# Nanobody changes against a Neorhizobium NIPSNAP domain-containing protein

Target sequence: MNDTITQLATVGPYDLRIYDVLEGEMETLLQVLAELALPMMPEYGIMPVGFWTEETAERLFQISSYSRLEDVQSNWDRFHADPRWQEGLARIRQDRVIVKKVETVLLRGLDSLPSAGSCEAATGGCL

Starting nanobody, numbered sequentially along the chain: QVQLQESGGGLVQPGGSLRLSCAASGTTISSNYMGWYRQAPGKERELVASIREFGGTKYAESVEGRFTISRDNVKNTLYLQMNSLKPEDTAMYYCRDIPWGSWGQGTQVTVSS

The predicted pose of the binder on its target:
Amino acid sequence: MNDTITQLATVGPYDLRIYDVLEGEMETLLQVLAELALPMMPEYGIMPVGFWTEETAERLFQISSYSRLEDVQSNWDRFHADPRWQEGLARIRQDRVIVKKVETVLLRGLDSLPSAGSCEAATGGCL
Amino acid sequence: QVQLQESGGGLVQPGGSLRLSCAASGTTISSNYMGWYRQAPGKERELVASIREFGGTKYAESVEGRFTISRDNVKNTLYLQMNSLKPEDTAMYYCRDIPWGSWGQGTQVTVSS
Repeated sequence: MNDTITQLATVGPYDLRIYDVLEGEMETLLQVLAELALPMMPEYGIMPVGFWTEETAERLFQISSYSRLEDVQSNWDRFHADPRWQEGLARIRQDRVIVKKVETVLLRGLDSLPSAGSCEAATGGCL
Repeated sequence: QVQLQESGGGLVQPGGSLRLSCAASGTTISSNYMGWYRQAPGKERELVASIREFGGTKYAESVEGRFTISRDNVKNTLYLQMNSLKPEDTAMYYCRDIPWGSWGQGTQVTVSS
């Protein structure tokens, strides 16, 4: 034994979506996700891993996996172009806007963490 | 509250130009996937131009080369420059956050001789 290197599982490409939720609209957003978005996502190659909210209920976080990072944008574009999305969203939230914006951060898995002494402190050289 | 207000429509002769504006409040245009849609009488709304969070643009085939979508992040305003206008461009025009937005009142563009 005695290998000092920690091996992390390599997992396919992901994104992190951060939803800025308008005040009082988290319950509506959760309904949209559960009833409308989640059933549709796999049809468009969007494979959700999990959903989280802040304790303050101001933001919702979603991690999904994809076949390739270059597919993330096109998969969501096709998803949002489906009439079920626009019609279903309008049915559930009526005329209210419920999400202020959605930020997407593309993620690449790490195979391992660096050993002690290999990390440079300057300018974000550590991973 | 998120609000988008369209303006700049009007009556113009074929071959003319117009610039539409979409003033935003309660959100930041530069951080959202935004689009211009149009709806002619008796037809469904169609997306004619879009702009990504990072500035990439796309256009419907019927308007490519004639219309230009852009934004001014300081003024928090989305634009649609429309050149070489044709009668078939006559429609009510709307701006929208493509995935999450709601429909506003729009601004009418009428192209006739």

Every structure and every shift in binding described here is a computed prediction, not a measurement.

## Trial 1: p.Gly26Pro, p.Arg52Leu

Does the p.Gly26Pro, p.Arg52Leu variant outperform the starting design at binding?

Result: No, it is predicted to underperform badly, with no reliable pose. The binder's Arg52, in CDR2, hydrogen-bonds to target Gln73 and forms a salt bridge with target Asp77. Leucine can do neither, though proline in CDR1 may also contribute.

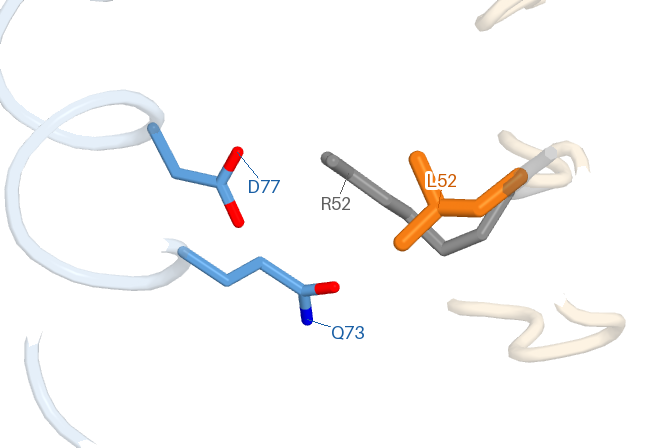
p.Arg52Leu overlaid on the earlier pose near target Gln73 and Asp77, with the old side chain gray, the new orange and target residues blue. Each close-up shows one of several predicted models, with close polar atoms joined by dashes; the discussion ignores those that don't recur across predictions.

## Trial 2: p.Gly26Trp, p.Trp100Val

What do p.Gly26Trp and p.Trp100Val do to affinity?

Result: They lower predicted affinity sharply, leaving placement uncertain. The binder's Trp100, in CDR3, nestles among target Tyr19, Leu29, Trp85, Leu89, Ile98, Val99 and Val102. Valine probably underfills this hydrophobic pocket, but the added bulk at 26 is not tested separately.

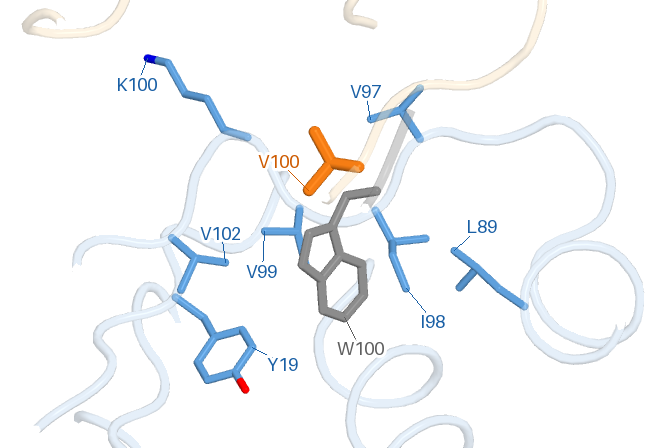
p.Trp100Val overlaid on the earlier pose near target Tyr19, Leu89 and Val102.

## Trial 3: p.Gly101Thr

Relative to the running best, would p.Gly101Thr raise or lower binding?

Result: Lower it greatly, the prediction says, with no dependable pose. The backbone of the binder's Gly101 hydrogen-bonds to target Arg93. A branched side chain may crowd this spot or disfavor the loop's shape.

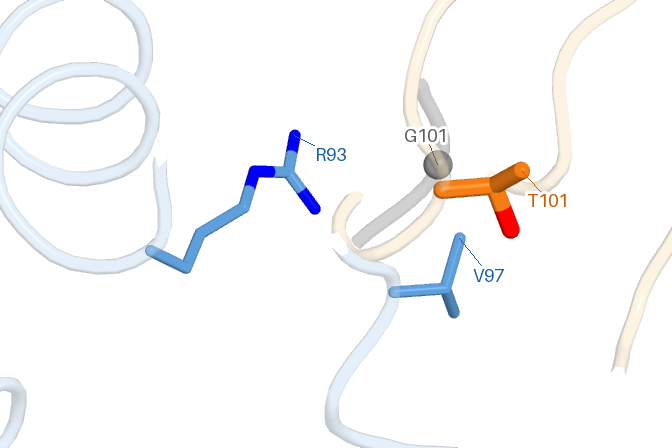
p.Gly101Thr overlaid on the earlier pose near target Arg93 and Val97.

## Trial 4: p.Arg52Trp, p.Asp97Glu

Does the p.Arg52Trp, p.Asp97Glu variant outperform the running best?

Result: No, modelled binding is far weaker and the pose unresolved. Tryptophan lacks the positive charge that suits target Asp77. The binder's Asp97 only grazes target Lys100, but lengthening it could disturb CDR3.

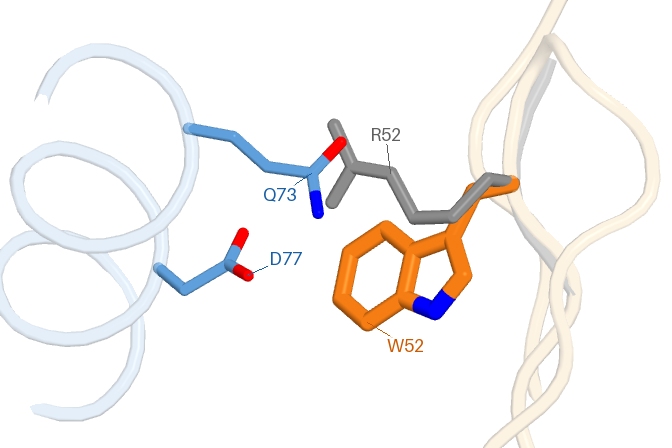
p.Arg52Trp overlaid on the earlier pose near target Gln73 and Asp77.

## Trial 5: p.Pro99Thr

What does p.Pro99Thr do to affinity?

Result: It cuts predicted affinity steeply, and no convincing pose emerges. The binder's Pro99 rests against target His80, and its backbone hydrogen-bonds to target Trp85. Its rigid ring may help shape CDR3.

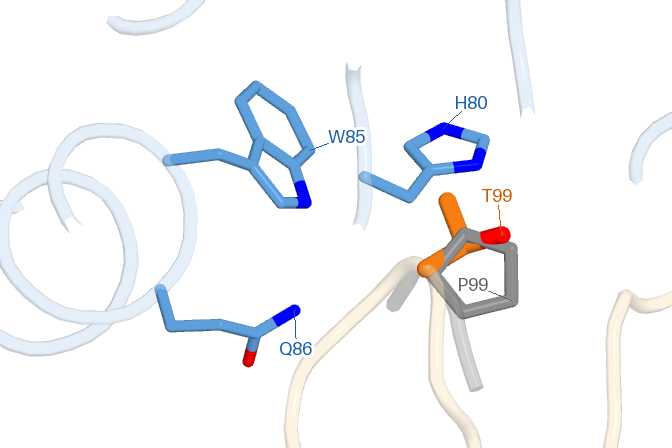
p.Pro99Thr near target His80, Trp85 and Gln86.

## Trial 6: p.Asn32Asp, p.Ser102Phe

Would p.Asn32Asp with p.Ser102Phe raise or lower binding?

Result: Lower it, as modelled. The binder's Asn32, in CDR1, hydrogen-bonds to the backbone of target Lys100, whereas aspartate finds no stable partner. Phenylalanine lies against target Arg93 and Val97, which serine only brushes, but the pose shifts and binder Arg52 loses its hydrogen bond to target Gln73.

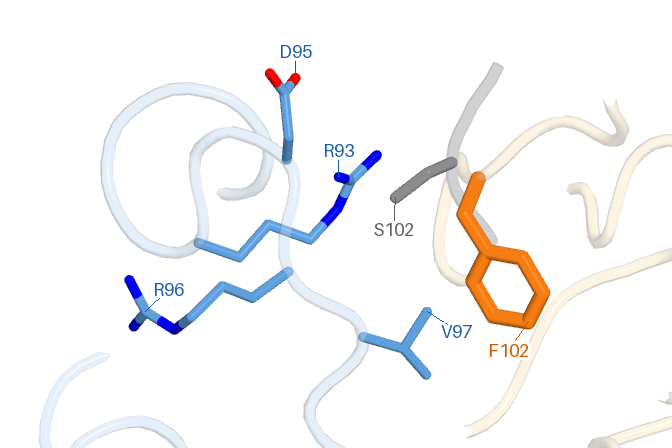
p.Ser102Phe near target Arg93, Asp95, Arg96 and Val97.

## Trial 7: p.Ser31Asp, p.Gly56Ser

Does the p.Ser31Asp, p.Gly56Ser variant outperform the running best?

Result: Yes, it is predicted to outperform, and both changes carry forward. The binder's Ser31, in CDR1, scarcely reaches target Lys101, while aspartate packs against it and forms a salt bridge. That plausibly explains the gain, since binder position 56 makes no lasting contact either way, though neither change is isolated. Binder Asn32 loses its hydrogen bond.

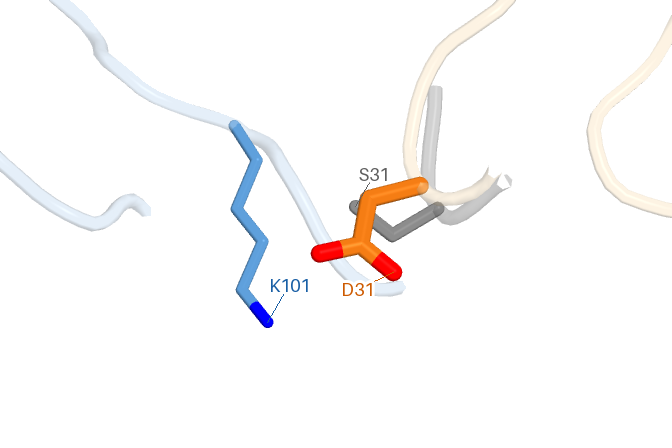
p.Ser31Asp near target Lys101.

## Trial 8: p.Tyr33Lys, p.Ile98Gln

What do p.Tyr33Lys and p.Ile98Gln do to affinity?

Result: They lower computed affinity substantially, with no trustworthy pose. The binder's Tyr33 lightly touches target Asp77, and its Ile98 bonds to target Gln86 through the backbone. Lysine might suit Asp77 and glutamine retains a backbone, so the contacts leave this unexplained.

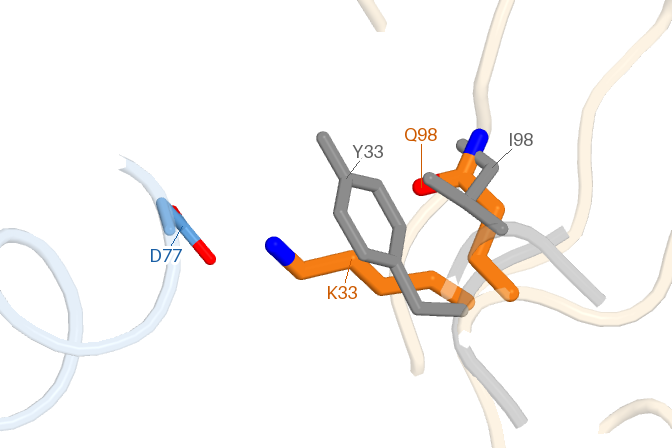
p.Tyr33Lys and p.Ile98Gln overlaid on the earlier pose near target Asp77.

## Trial 9: p.Arg52Tyr, p.Ser102Thr

Would p.Arg52Tyr with p.Ser102Thr raise or lower binding?

Result: A large drop is expected, and placement is uncertain. Tyrosine can hydrogen-bond but cannot replace the salt bridge to target Asp77. Threonine's extra methyl near target Asp95 may also matter.

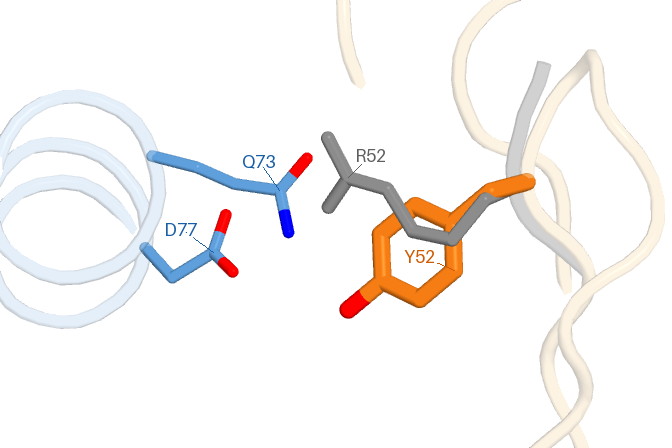
p.Arg52Tyr overlaid on the earlier pose near target Gln73 and Asp77.

## Trial 10: p.Pro99Leu, p.Trp100Gly

Does the p.Pro99Leu, p.Trp100Gly variant outperform the running best?

Result: No, it falls far behind in predicted binding, without a credible pose. It removes both the ring against target His80 and the side chain filling the pocket, probably loosening CDR3 too.

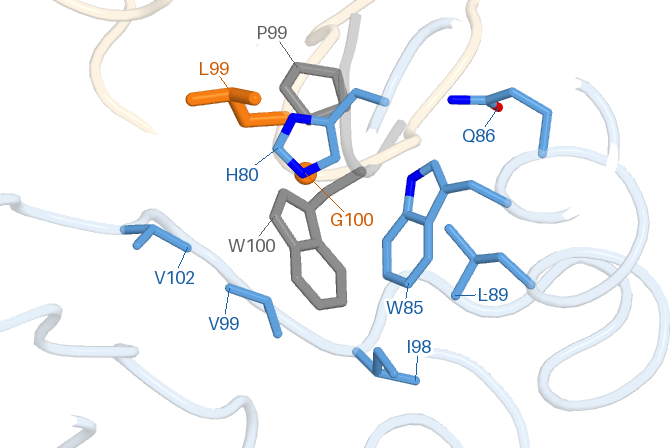
p.Pro99Leu and p.Trp100Gly overlaid on the earlier pose near target His80, Trp85 and Leu89.

## Trial 11: p.Pro99Lys, p.Gly101Pro

What do p.Pro99Lys and p.Gly101Pro do to affinity?

Result: They lower modelled affinity severely, and the pose is unclear. Lysine frees the binder's backbone at 99, while proline constrains it at 101. Either could upset CDR3's hydrogen bonds to target Trp85, Gln86 and Arg93.

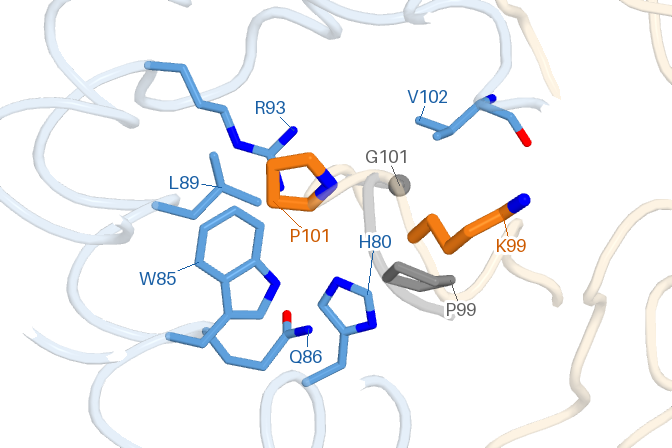
p.Pro99Lys and p.Gly101Pro overlaid on the earlier pose near target His80, Trp85 and Arg93.

## Trial 12: p.Phe54Asp

Would p.Phe54Asp raise or lower binding?

Result: Raise it, according to the prediction, so it joins the running best. Neither side chain at this CDR2 position holds a contact with the target, but binder Asn32 regains its hydrogen bond to the backbone of target Lys100. Any benefit seems indirect.

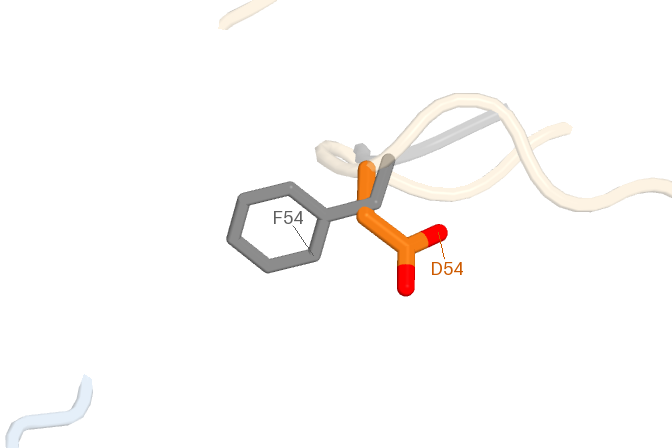
p.Phe54Asp, with no target residue close enough to draw.

## Trial 13: p.Gly26Pro, p.Thr27Pro

Does the p.Gly26Pro, p.Thr27Pro variant outperform the running best?

Result: No, it is predicted to underperform. The binder's Thr27 hydrogen-bonds to the backbone of target Lys100; proline cannot donate such a bond and leans on target Val97 instead. Position 26 loses its faint contact, and binder Val2, Asn32 and Pro99 lose contacts too, suggesting that a stiffer CDR1 unsettles the wider fit.

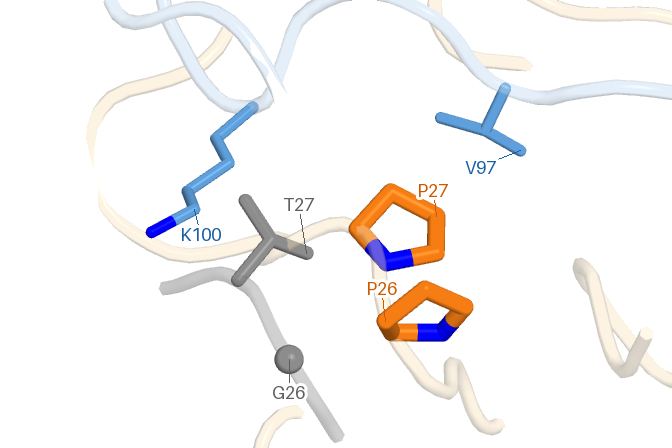
p.Gly26Pro and p.Thr27Pro near target Val97 and Lys100.

## Trial 14: p.Trp100Tyr, p.Ser102Thr

What do p.Trp100Tyr and p.Ser102Thr do to affinity?

Result: They lower predicted affinity greatly, leaving no firm pose. Tyrosine is aromatic but smaller, and its hydroxyl may suit the hydrophobic pocket poorly. The binder's Ser102 now hydrogen-bonds to the backbone of target Asp95, which threonine could disturb.

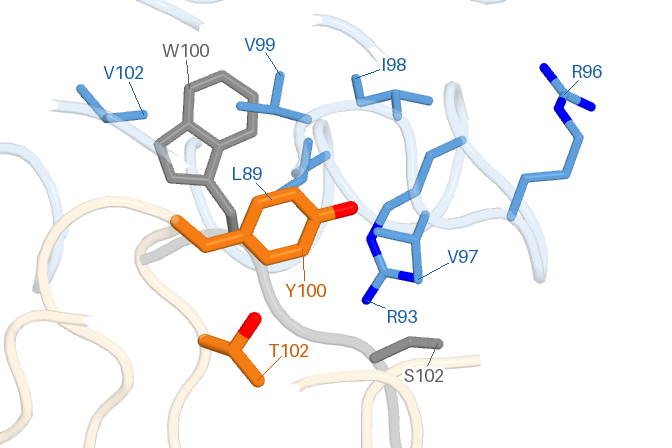
p.Trp100Tyr and p.Ser102Thr near target Leu89, Arg93 and Val97.

## Trial 15: p.Asn32Asp

Would p.Asn32Asp alone raise or lower binding?

Result: Lower it sharply, as computed, with placement in doubt. The binder's Asn32 packs against target Lys101 and bonds to the backbone of target Lys100. Aspartate has nearly the same shape but no side-chain donor, a likely reason that nearby lysines do not compensate.

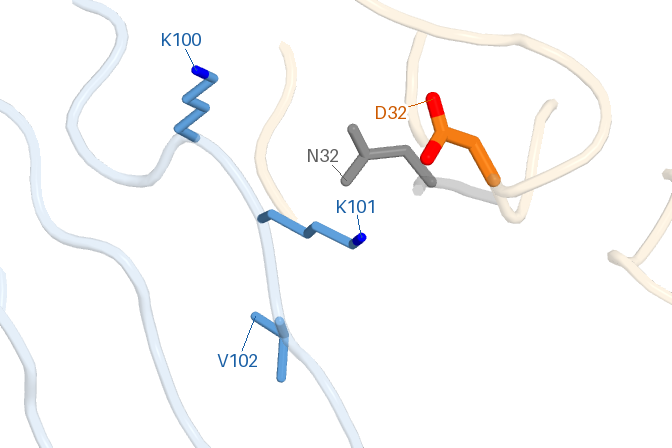
p.Asn32Asp near target Lys100, Lys101 and Val102.

## Trial 16: p.Asp31Tyr, p.Trp100Val

Does the p.Asp31Tyr, p.Trp100Val variant outperform the running best?

Result: No, predicted binding is much weaker, with no settled pose. It gives up both the charge facing target Lys101 and most of the pocket-filling bulk, so either could be responsible.

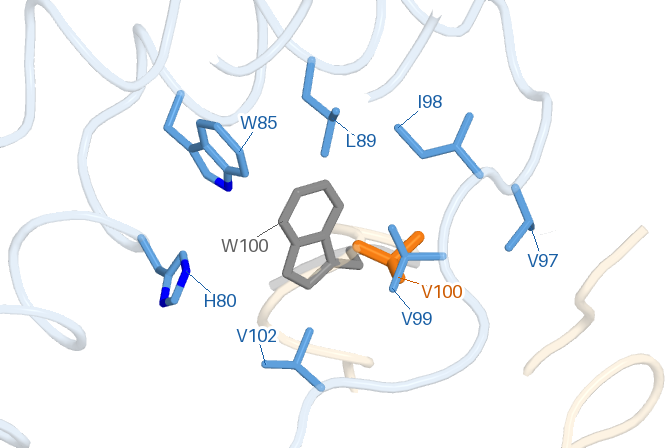
p.Trp100Val near target Trp85, Leu89 and Val102.

## Trial 17: p.Asn32Arg

What does p.Asn32Arg do to affinity?

Result: It lowers expected affinity steeply, and no reliable pose is found. Arginine can donate hydrogen bonds, but it is long and positive beside target Lys100 and Lys101. Together with the aspartate result, this suggests a site suited to a compact, neutral donor.

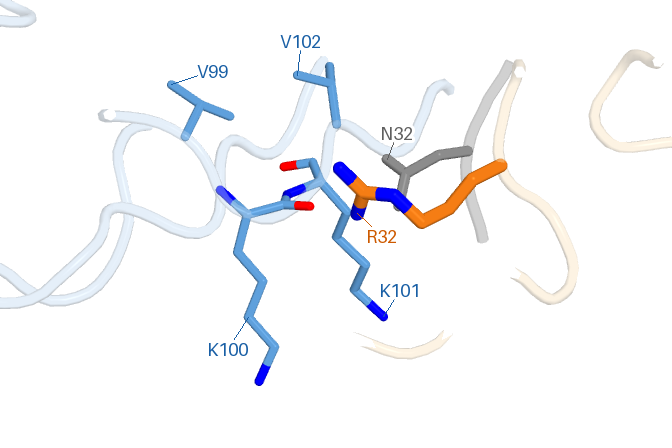
p.Asn32Arg overlaid on the earlier pose near target Lys100 and Lys101.

## Trial 18: p.Pro99Tyr

Would p.Pro99Tyr raise or lower binding?

Result: Lower it, in the prediction. Tyrosine keeps the contacts with target His80, Trp85 and Gln86, and adds packing and a hydrogen bond with target Asp77. The contacts do not explain the decline; losing proline's rigidity may outweigh them.

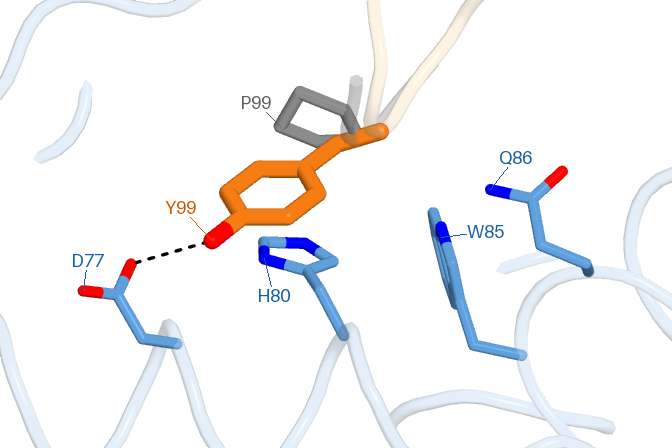
p.Pro99Tyr near target Asp77, His80, Trp85 and Gln86.

## Trial 19: p.Asp31Gly

Does the p.Asp31Gly variant outperform the running best?

Result: No, it is predicted to underperform by a wide margin. Glycine loses the salt bridge and hardly reaches target Lys101. Binder Val2, Pro99 and Ser102 also lose contacts, suggesting that Asp31 helps steady the whole pose.

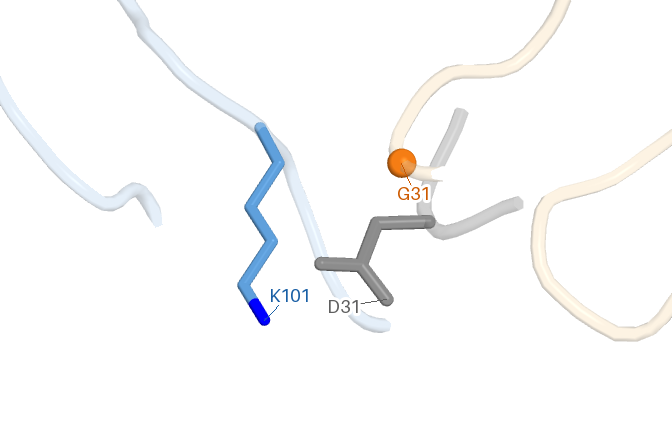
p.Asp31Gly near target Lys101.

## The overall best and what this target wants

The best design carries p.Ser31Asp, p.Phe54Asp and p.Gly56Ser. It is predicted to bind far better than the start, with moderate confidence in the modelled interface.

Final sequence: QVQLQESGGGLVQPGGSLRLSCAASGTTISDNYMGWYRQAPGKERELVASIREDGSTKYAESVEGRFTISRDNVKNTLYLQMNSLKPEDTAMYYCRDIPWGSWGQGTQVTVSS

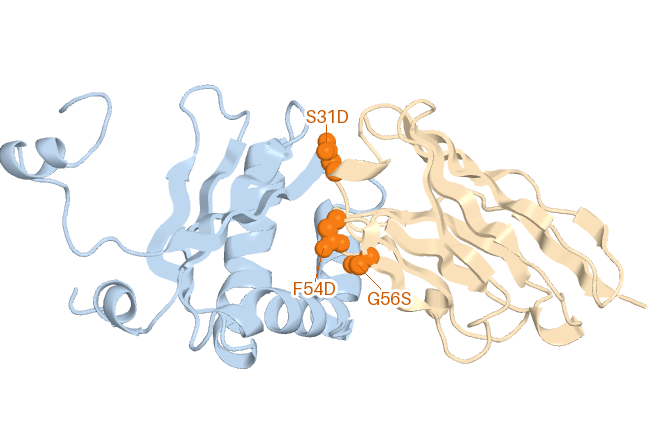
The final complex, target pale blue and binder pale orange, with side chains that differ from the start as orange spheres.

In the binder's CDR3, the predictions favor a large aromatic Trp100 in the target's hydrophobic pocket, flanked by rigid Pro99 and small Gly101, with backbone hydrogen bonds to target Trp85, Gln86 and Arg93.

In CDR1, they favor negative Asp31 opposite target Lys101, and small neutral donors, Thr27 and Asn32, against the backbone of target Lys100. In CDR2, they favor positive Arg52 facing target Gln73 and Asp77, and aspartate over phenylalanine at 54, outside the interface. The evidence for binder positions 27, 52 and 100 comes from their contacts and from paired changes only.

The predictions argue against shrinking the binder's Trp100, replacing Pro99, enlarging Gly101, putting a charge at 32, removing the charge at 31 or 52, or placing prolines at 26 and 27 together.